# Nanobody replacements at the surface of a Nocardioides DUF1697 protein

Target, a DUF1697 domain-containing protein from Nocardioides: MQVAFFRNLNLGQRRSPSRVQLLAAFADEGAVDVLSHQGNGTVAFRHPVGRSPQDLADAVVTRLGPLCEYDDVVLVRAVDWLRDLGLASYPDGCELTLMDGPGPFPEPLPWEPDRGEVTVLAAGARHAIVLNHRDRRSNGTPVVEWRLGVPATSRGAGTVLRLLERLER

Starting nanobody: QVQLQESGGGLVQAGGSLRLSCAGSGRTDSIAFMAWFRQAPGKEREFVSSIIISSGSIVYRDSVKGRFTIARDNAANAVYLQMNSLKPEDTAVYYCAALLFGEPKFYWGQGTQVTVSS

The two are predicted to dock like this:
């Protein structure tokens, strides 16, 4: 079981697919057990034997271009990899930010960018976990993109935990 | 691998002061980050203040700036929270938390009750 995290996807909005278009695009690429979680392009799926789950999700993005003009990045993570992050120990206000290198951050972690809106608590080559210490939630996407120069996308730690709970049933 | 123990909670009148302490035991040499969170009845646990151990960088929640002070005590892997000018809305269970260097796990104490009466 894999999870696709689409960057800047908001179902039914400008340059984003409808839920029906998104699910159909996954099915057309041979994915099964497809589950769209909330409206921000978080999709659990199973991929065919012998096909890269990242390649499948990239092909979905290619299909969405003609349908709705969606043209952005998707990042795929295995469910077990997400479970091993230990998100349940973190406060709900933490954000999971995903990216594909380069890592690690040049700064020693934990690190607070100059603006003081988040603390980057932990990171690897493919993720960062950030603490939001303001009343208004912020996320780690601008920090990762500014500091590491690669596309990123974020989800609340609680949102990921709720998805993982749904997939256990 | 780290145990955290809060102390110093209690009942105080509005405008009063309390000092919370958090003592760590176990792998305390690996602590990279310590923080205070609080949880009022029926509310989510919320961030209060933090310190990055290596840099000394300190952050406060806006609603406690100027009233609360986080500092390290004489035992190098322990912190305290000085709470002045307390308000009834500061009433909560206060939790100490830590993150160890290189571990993707947040460690929590059991909490200490702070009650501010009008």

The site is built around the target's strand residues Leu121 and Leu131, with Pro91 and Pro110 on nearby loops. Around them lie the target's Ser89 and Tyr90, its Leu109 to Glu112 loop, and a polar stretch from His133 to Asp135. The nanobody meets this surface with its three CDR loops and part of its framework.

All structures and binding outcomes here come from prediction, and none is measured. Numbering runs sequentially along each chain, not by an antibody scheme. Each round makes replacements in the parent, the best design up to that point.

## CDR2 and the base of CDR3

Round 1 changes the binder's Val59 to Tyr, and the variant is predicted to be a much worse binder than the parent. Val59, in CDR2, rests against the target's His133. With tyrosine, the complex no longer settles into a reliable arrangement, which suggests that the space cannot take a large ring. Val59 stays.

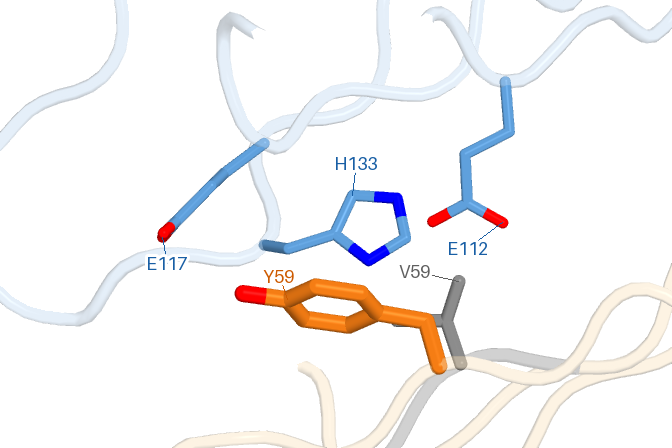
Val59 to Tyr near the target's Glu112, Glu117 and His133, with the old side chain gray, the new one orange and target residues blue. In every panel, a dashed line is a polar contact in that particular model; the text goes by what most predictions agree on, which may be fewer bonds.

In round 2, as a result of changing Lys105 to Tyr in CDR3, predicted affinity increases. Both side chains only graze the target's Ser89 and Tyr90, so the contacts do not explain the gain. Tyr105 is carried forward.

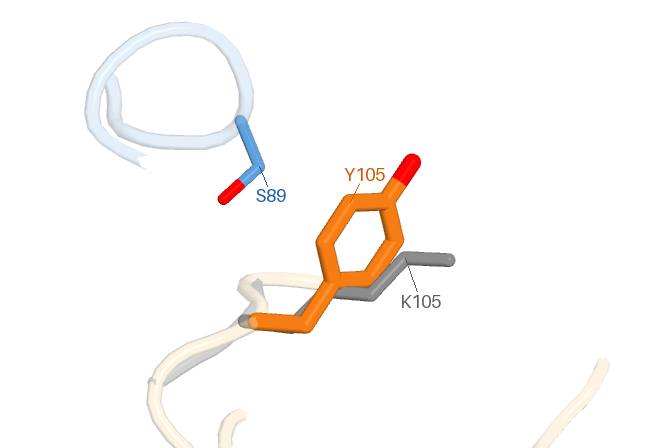
Lys105 to Tyr beside the target's Ser89.

Round 3 takes the neighbouring Phe106 to Lys, and modelled binding deteriorates sharply. Phe106 makes a backbone hydrogen bond to the target's Ser89 and lies against Ser89, Tyr90 and Pro91. The lysine variant has no dependable placement, plausibly because burying a charge on this largely nonpolar surface is costly. The parent is unchanged.

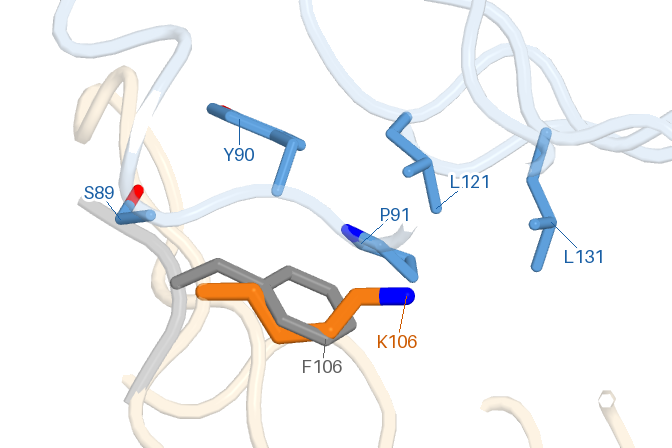
Phe106 to Lys, laid onto the parent's pose, with the target's Ser89, Tyr90, Pro91, Leu121 and Leu131.

## CDR1 and the nonpolar patch

If the binder takes on both Phe33 to Met and Phe106 to Trp, as in round 4, its engagement with the target will likely be severely impaired. Phe33, in CDR1, covers the target's Pro110, Thr119, Leu121 and Leu131, while Phe106 sits by the target's Pro91. The variant cannot be placed with confidence. Methionine gives up a rigid ring and tryptophan adds bulk, but their effects cannot be separated. Neither is kept.

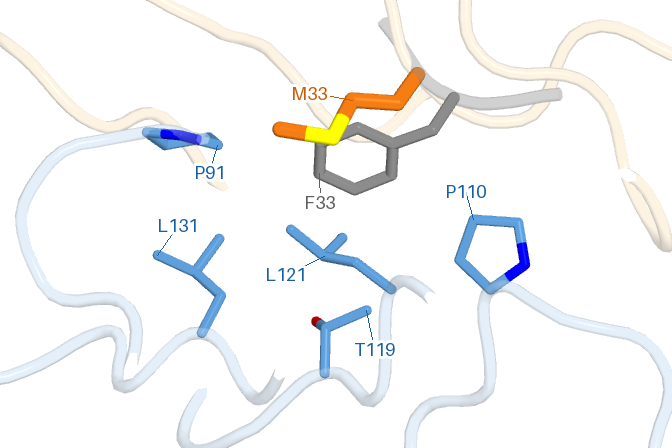
Phe33 to Met among the target's Pro91, Pro110, Thr119, Leu121 and Leu131.

Round 5 pairs Phe33 to Leu with Tyr105 to Lys, which greatly weakens the computed association relative to the parent. No trustworthy pose remains. The starting design docks with Lys105, and this variant differs from it only at position 33, so leucine is the likelier reason the pose is lost. It may be too small to cover the patch that phenylalanine spans. Both replacements are dropped.

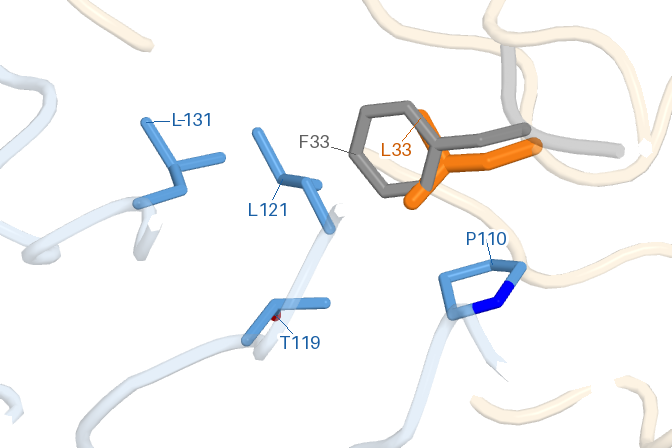
Phe33 to Leu facing the target's Pro110, Thr119, Leu121 and Leu131.

## The CDR2 face near the target's His133

For the Val59 to Ile variant of round 6, we'd expect binding on par with the parent's. Isoleucine keeps the contact with the target's His133 and also reaches Glu112 and Gly116. The extra methylene seems to fit without adding any benefit, and the parent keeps valine.

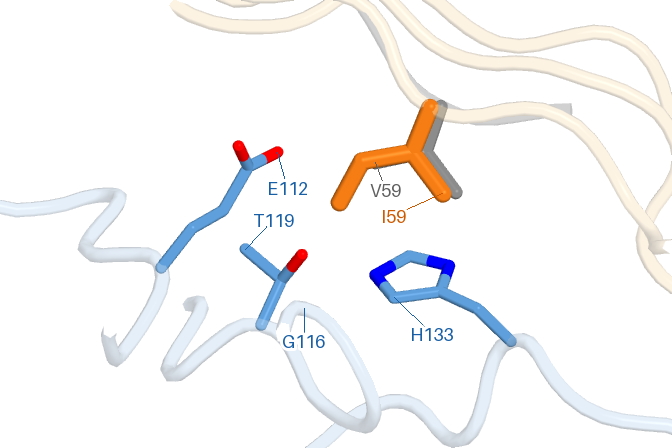
Val59 to Ile with the target's Glu112, Gly116, Thr119 and His133.

Round 7 changes Val59 to Asn, giving a worse predicted binder than the parent. Asparagine still meets the target's His133 and adds a hydrogen bond to its Glu112. Elsewhere, the binder's Glu44 comes against the target's Asp92, and the binder's Phe106 against the target's Leu121. More contacts need not mean a better design: the new bond may not repay the cost of stripping water from an amide. Val59 remains.

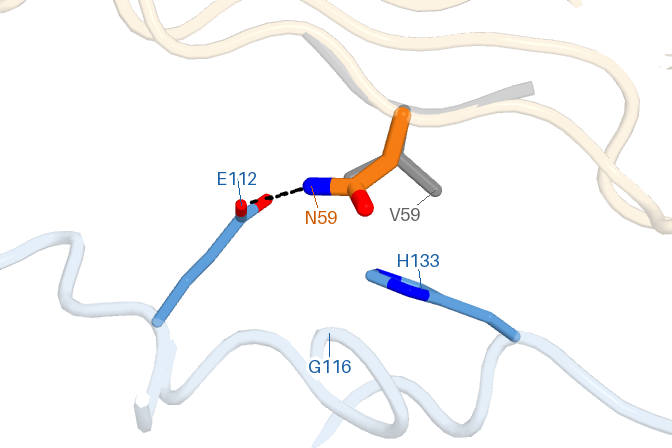
Val59 to Asn with the target's Glu112, Gly116 and His133.

In round 8, with Ser50 changed to Phe, predicted affinity falls steeply. Ser50, in CDR2, has no lasting contact with the target, and the phenylalanine variant finds no convincing binding mode. A ring here probably crowds the interface or the binder's own neighbouring side chains. Serine is retained.

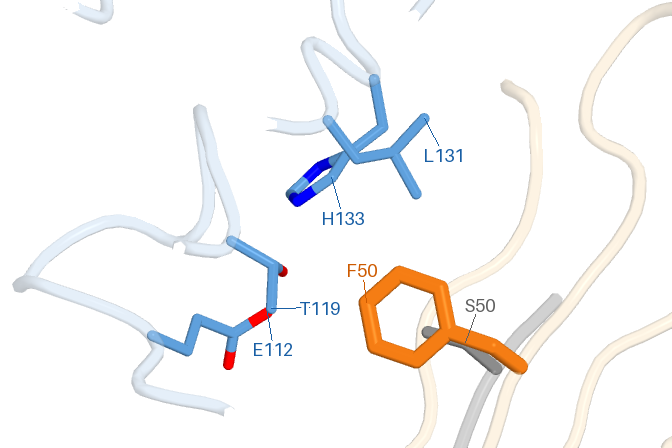
Ser50 to Phe near the target's Glu112, Thr119, Leu131 and His133.

## Around the target's Pro91, His133 and Pro110

Round 9 takes Phe106 to Pro, and computed binding deteriorates badly. The backbone hydrogen bond to the target's Ser89 and the contacts with Tyr90 and Pro91 give way to an uncertain pose. Proline has no amide hydrogen and restricts the backbone, and either feature could upset this close approach of the chains. It is discarded.

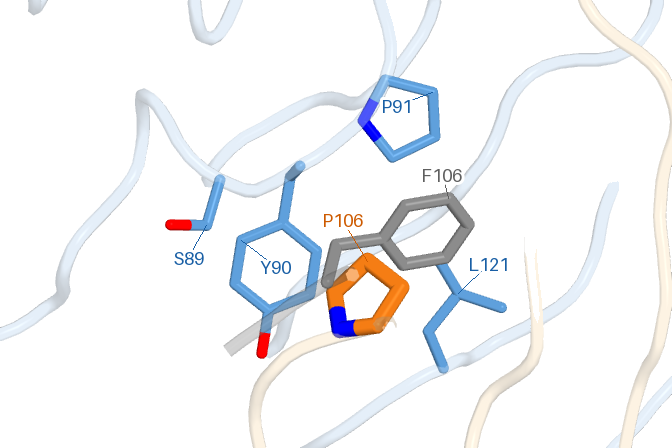
Phe106 to Pro beside the target's Ser89, Tyr90, Pro91 and Leu121.

If the binder instead takes on Phe106 to Val, in round 10, its engagement will likely be preserved. Valine loses touch with the target's Pro91 but keeps the backbone bond to Ser89 and the contacts with Ser89 and Tyr90. The binder's Glu46 also ends up near the target's like-charged Asp135. The ring thus appears dispensable when a compact nonpolar residue maintains the backbone bond. With no gain, Phe106 stays.

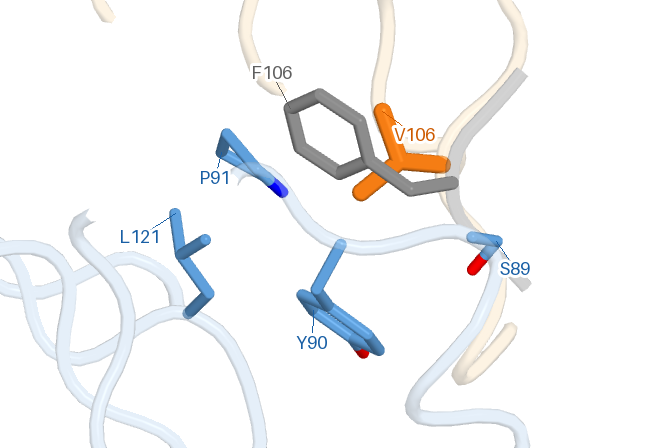
Phe106 to Val beside the target's Ser89, Tyr90, Pro91 and Leu121.

Round 11 changes Val59 to Leu, which weakens the modelled association relative to the parent. Leucine touches the target's Glu112 as well as His133, but the salt bridge from the binder's Asp62 to the target's Arg134 disappears. Since isoleucine is tolerated and leucine, asparagine and tyrosine are not, position 59 seems to prefer branching at the beta carbon, a shape well suited to strands. Valine is kept.

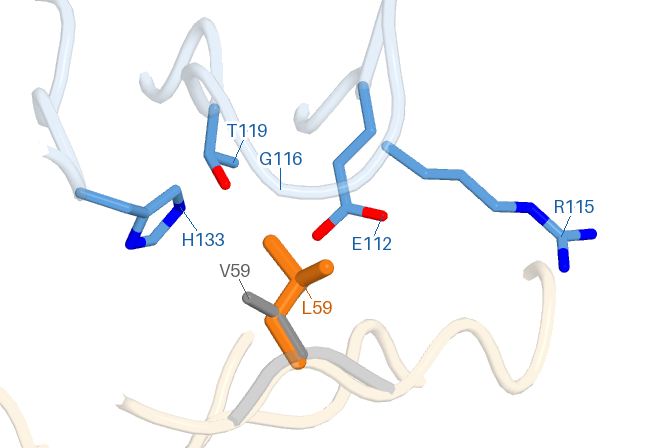
Val59 to Leu with the target's Glu112, Arg115, Gly116, Thr119 and His133.

For the Phe33 to Pro variant of round 12, we'd expect far weaker binding than the parent's. The ring's contacts with the target's Pro110, Thr119, Leu121 and Leu131 are replaced by no credible interface. Proline offers little reach and may distort CDR1. Every variant lacking Phe33 has lost its pose, consistent with a need for a broad, flat side chain. Phe33 stays.

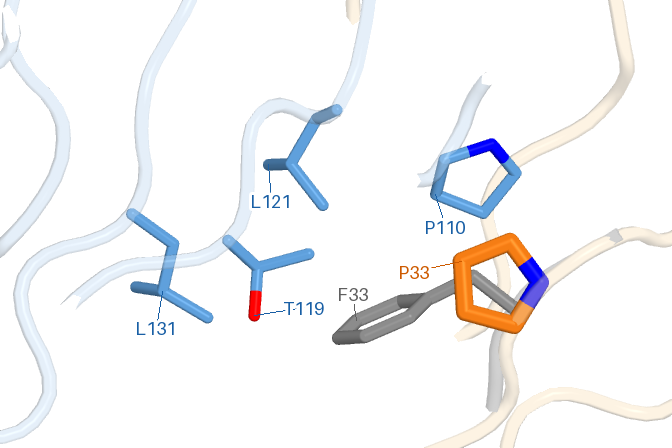
Phe33 to Pro, laid onto the parent's pose, with the target's Pro110, Thr119, Leu121 and Leu131.

## The CDR2 and CDR3 loops

Round 13 changes Ser55 to Thr in CDR2, and the variant is a better predicted binder than the parent. Neither residue makes a persistent contact with the target, so the interface offers no direct explanation. Thr55 joins the parent.

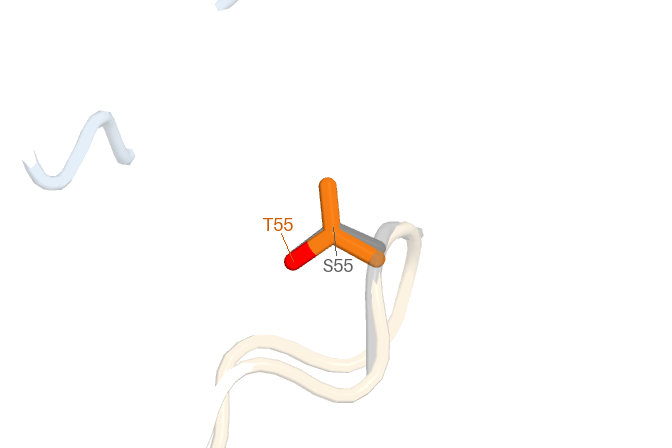
Ser55 to Thr, with no target residue close enough to be drawn.

In round 14, as a result of Phe101 to Gln together with Pro104 to Asn, both in CDR3, computed affinity increases. Phe101 merely brushes the target's Leu109, whereas glutamine hydrogen-bonds to that residue's backbone. Asn104 keeps the backbone bond that proline makes to the target's Tyr90. Trading an underused ring for a polar partner is a plausible benefit, but the credit belongs to the pair. Both are carried forward.

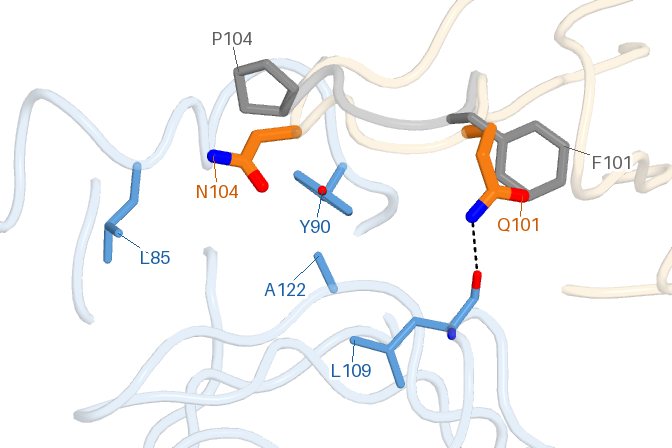
Phe101 to Gln and Pro104 to Asn, with the target's Leu85, Tyr90, Leu109 and Ala122.

Round 15 combines Ser57 to Gly in CDR2 with Gln101 to Trp, and predicted binding deteriorates greatly. Ser57 hydrogen-bonds to the target's Glu112, and Gln101 to the backbone of the target's Leu109. Glycine and tryptophan leave only faint contact with those partners. Losing both bonds probably loosens the hold on this target loop, though each one's share is unknown. Ser57 and Gln101 stay.

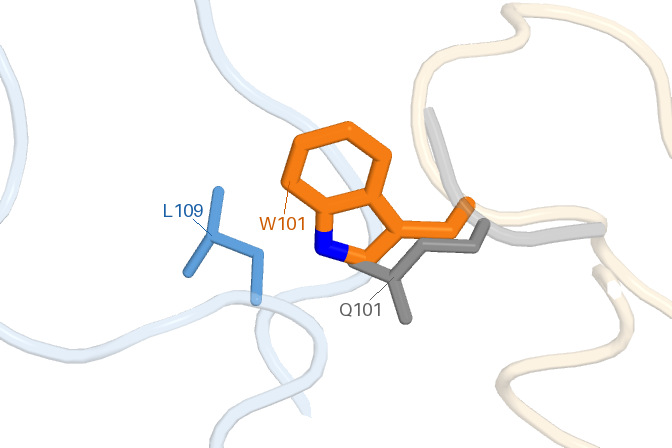
Gln101 to Trp beside the target's Leu109.

## Along the target's Ser89 and Pro110 stretches

If the binder takes on Phe106 to Tyr, in round 16, its engagement will likely be heavily impaired. In this parent, Phe106 bonds through its backbone to the target's Ser89 and nestles against Ser89, Tyr90, Pro91 and Leu121. Adding a hydroxyl leaves the pose unresolved, perhaps because the site has neither room nor a polar partner for it. This fits the tolerance of valine and the poor showing of lysine. Phenylalanine is retained.

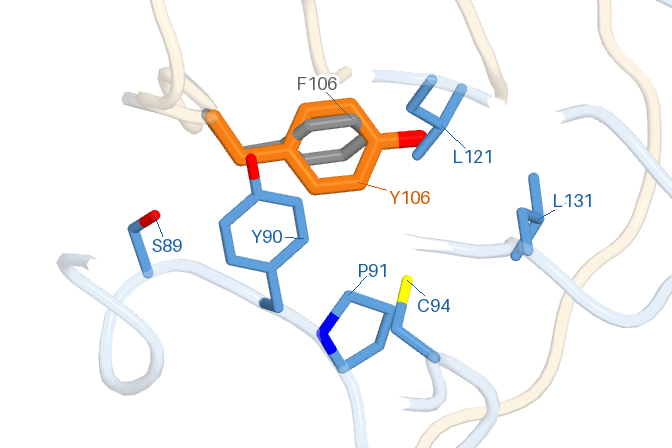
Phe106 to Tyr among the target's Ser89, Tyr90, Pro91, Cys94, Leu121 and Leu131.

Round 17 changes Tyr105 to Gly, which strengthens the predicted association relative to the parent. Tyrosine's contact with the target's Ser89 goes, and glycine makes a backbone hydrogen bond to the target's Tyr90. The binder's Asn104 gives up its own bond to Tyr90 and settles against the target's Leu85. Glycine's flexibility may let CDR3 fit more closely than a bulky residue allows. Gly105 is carried forward.

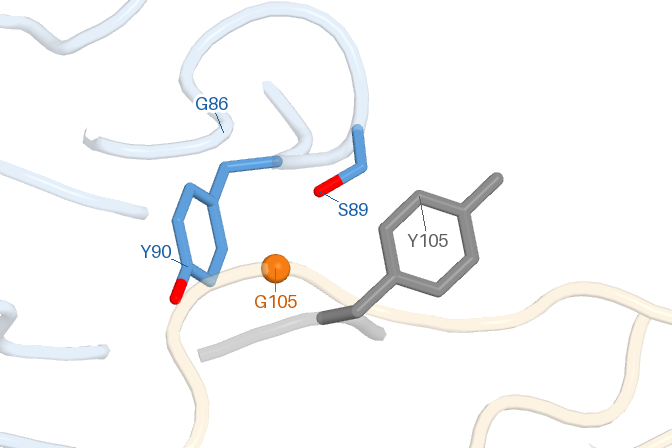
Tyr105 to Gly near the target's Gly86, Ser89 and Tyr90.

For the Ile52 to Val variant of round 18, we'd expect weaker binding than the parent's. Ile52, in CDR2, lies across the target's Pro110, Trp111 and Glu112. The shorter valine misses Trp111, and the bond from the binder's Gln101 to the target's Leu109 is also lost. Isoleucine's extra reach seems to help seat this loop, and it stays.

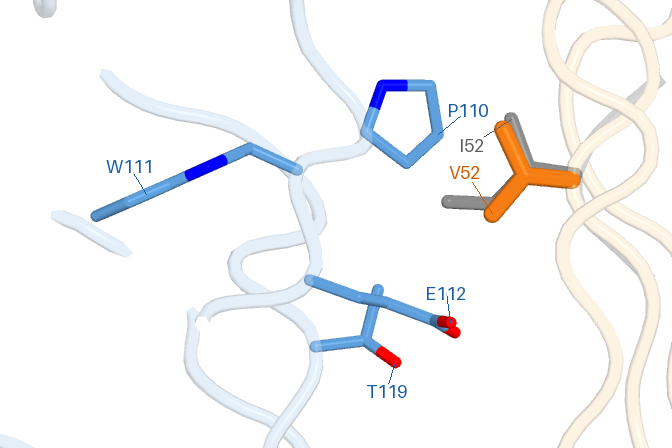
Ile52 to Val against the target's Pro110, Trp111, Glu112 and Thr119.

## The resulting complex

The best design is the one from round 17: QVQLQESGGGLVQAGGSLRLSCAGSGRTDSIAFMAWFRQAPGKEREFVSSIIISTGSIVYRDSVKGRFTIARDNAANAVYLQMNSLKPEDTAVYYCAALLQGENGFYWGQGTQVTVSS

It carries Ser55 to Thr, Phe101 to Gln, Pro104 to Asn and Tyr105 to Gly, the last in place of the original lysine. It is predicted to bind far better than the starting nanobody, with a confidently modelled interface in which Asn104 also hydrogen-bonds to the target's His127.

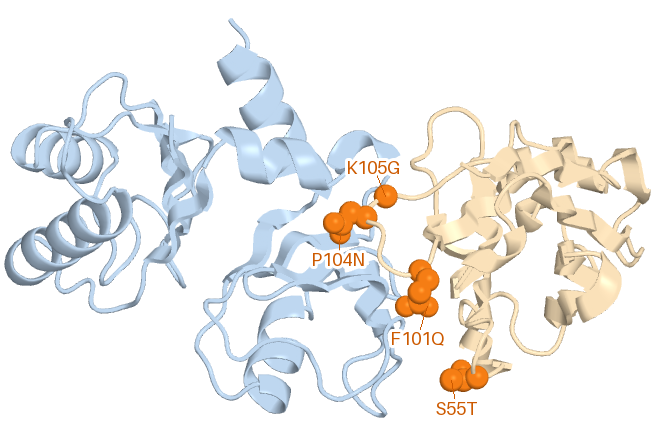
The whole final complex, with the target pale blue, the binder pale orange and side chains that differ from the start as orange spheres.

## What this target wants from a binder

The predictions favor nonpolar cover for the target's Pro91, Pro110, Leu121 and Leu131. On the binder, that means phenylalanine at 33, isoleucine at 52, and phenylalanine or valine at 106 with its backbone bond to the target's Ser89. The binder's Phe37, Phe47, Leu99 and Trp108 complete this surface, though they are untested. Beside the target's His133, position 59 does best with valine or isoleucine.

Around that core, the favored design uses hydrogen bonds: Ser57 to the target's Glu112, Gln101 to the target's Leu109 backbone, and a flexible Gly105, next to Asn104, to the target's Tyr90. Its Arg61 and Asp62 form salt bridges with the target's Asp135 and Arg134, respectively. Threonine is preferred to serine at 55, for reasons the contacts do not show.

The predictions disfavor large rings at binder positions 50 and 59, leucine or asparagine at 59, shortening Ile52, and replacing Phe33. They also disfavor a charge, a phenolic hydroxyl or proline at 106, and giving up the side-chain hydrogen bonds of 57 and 101 together.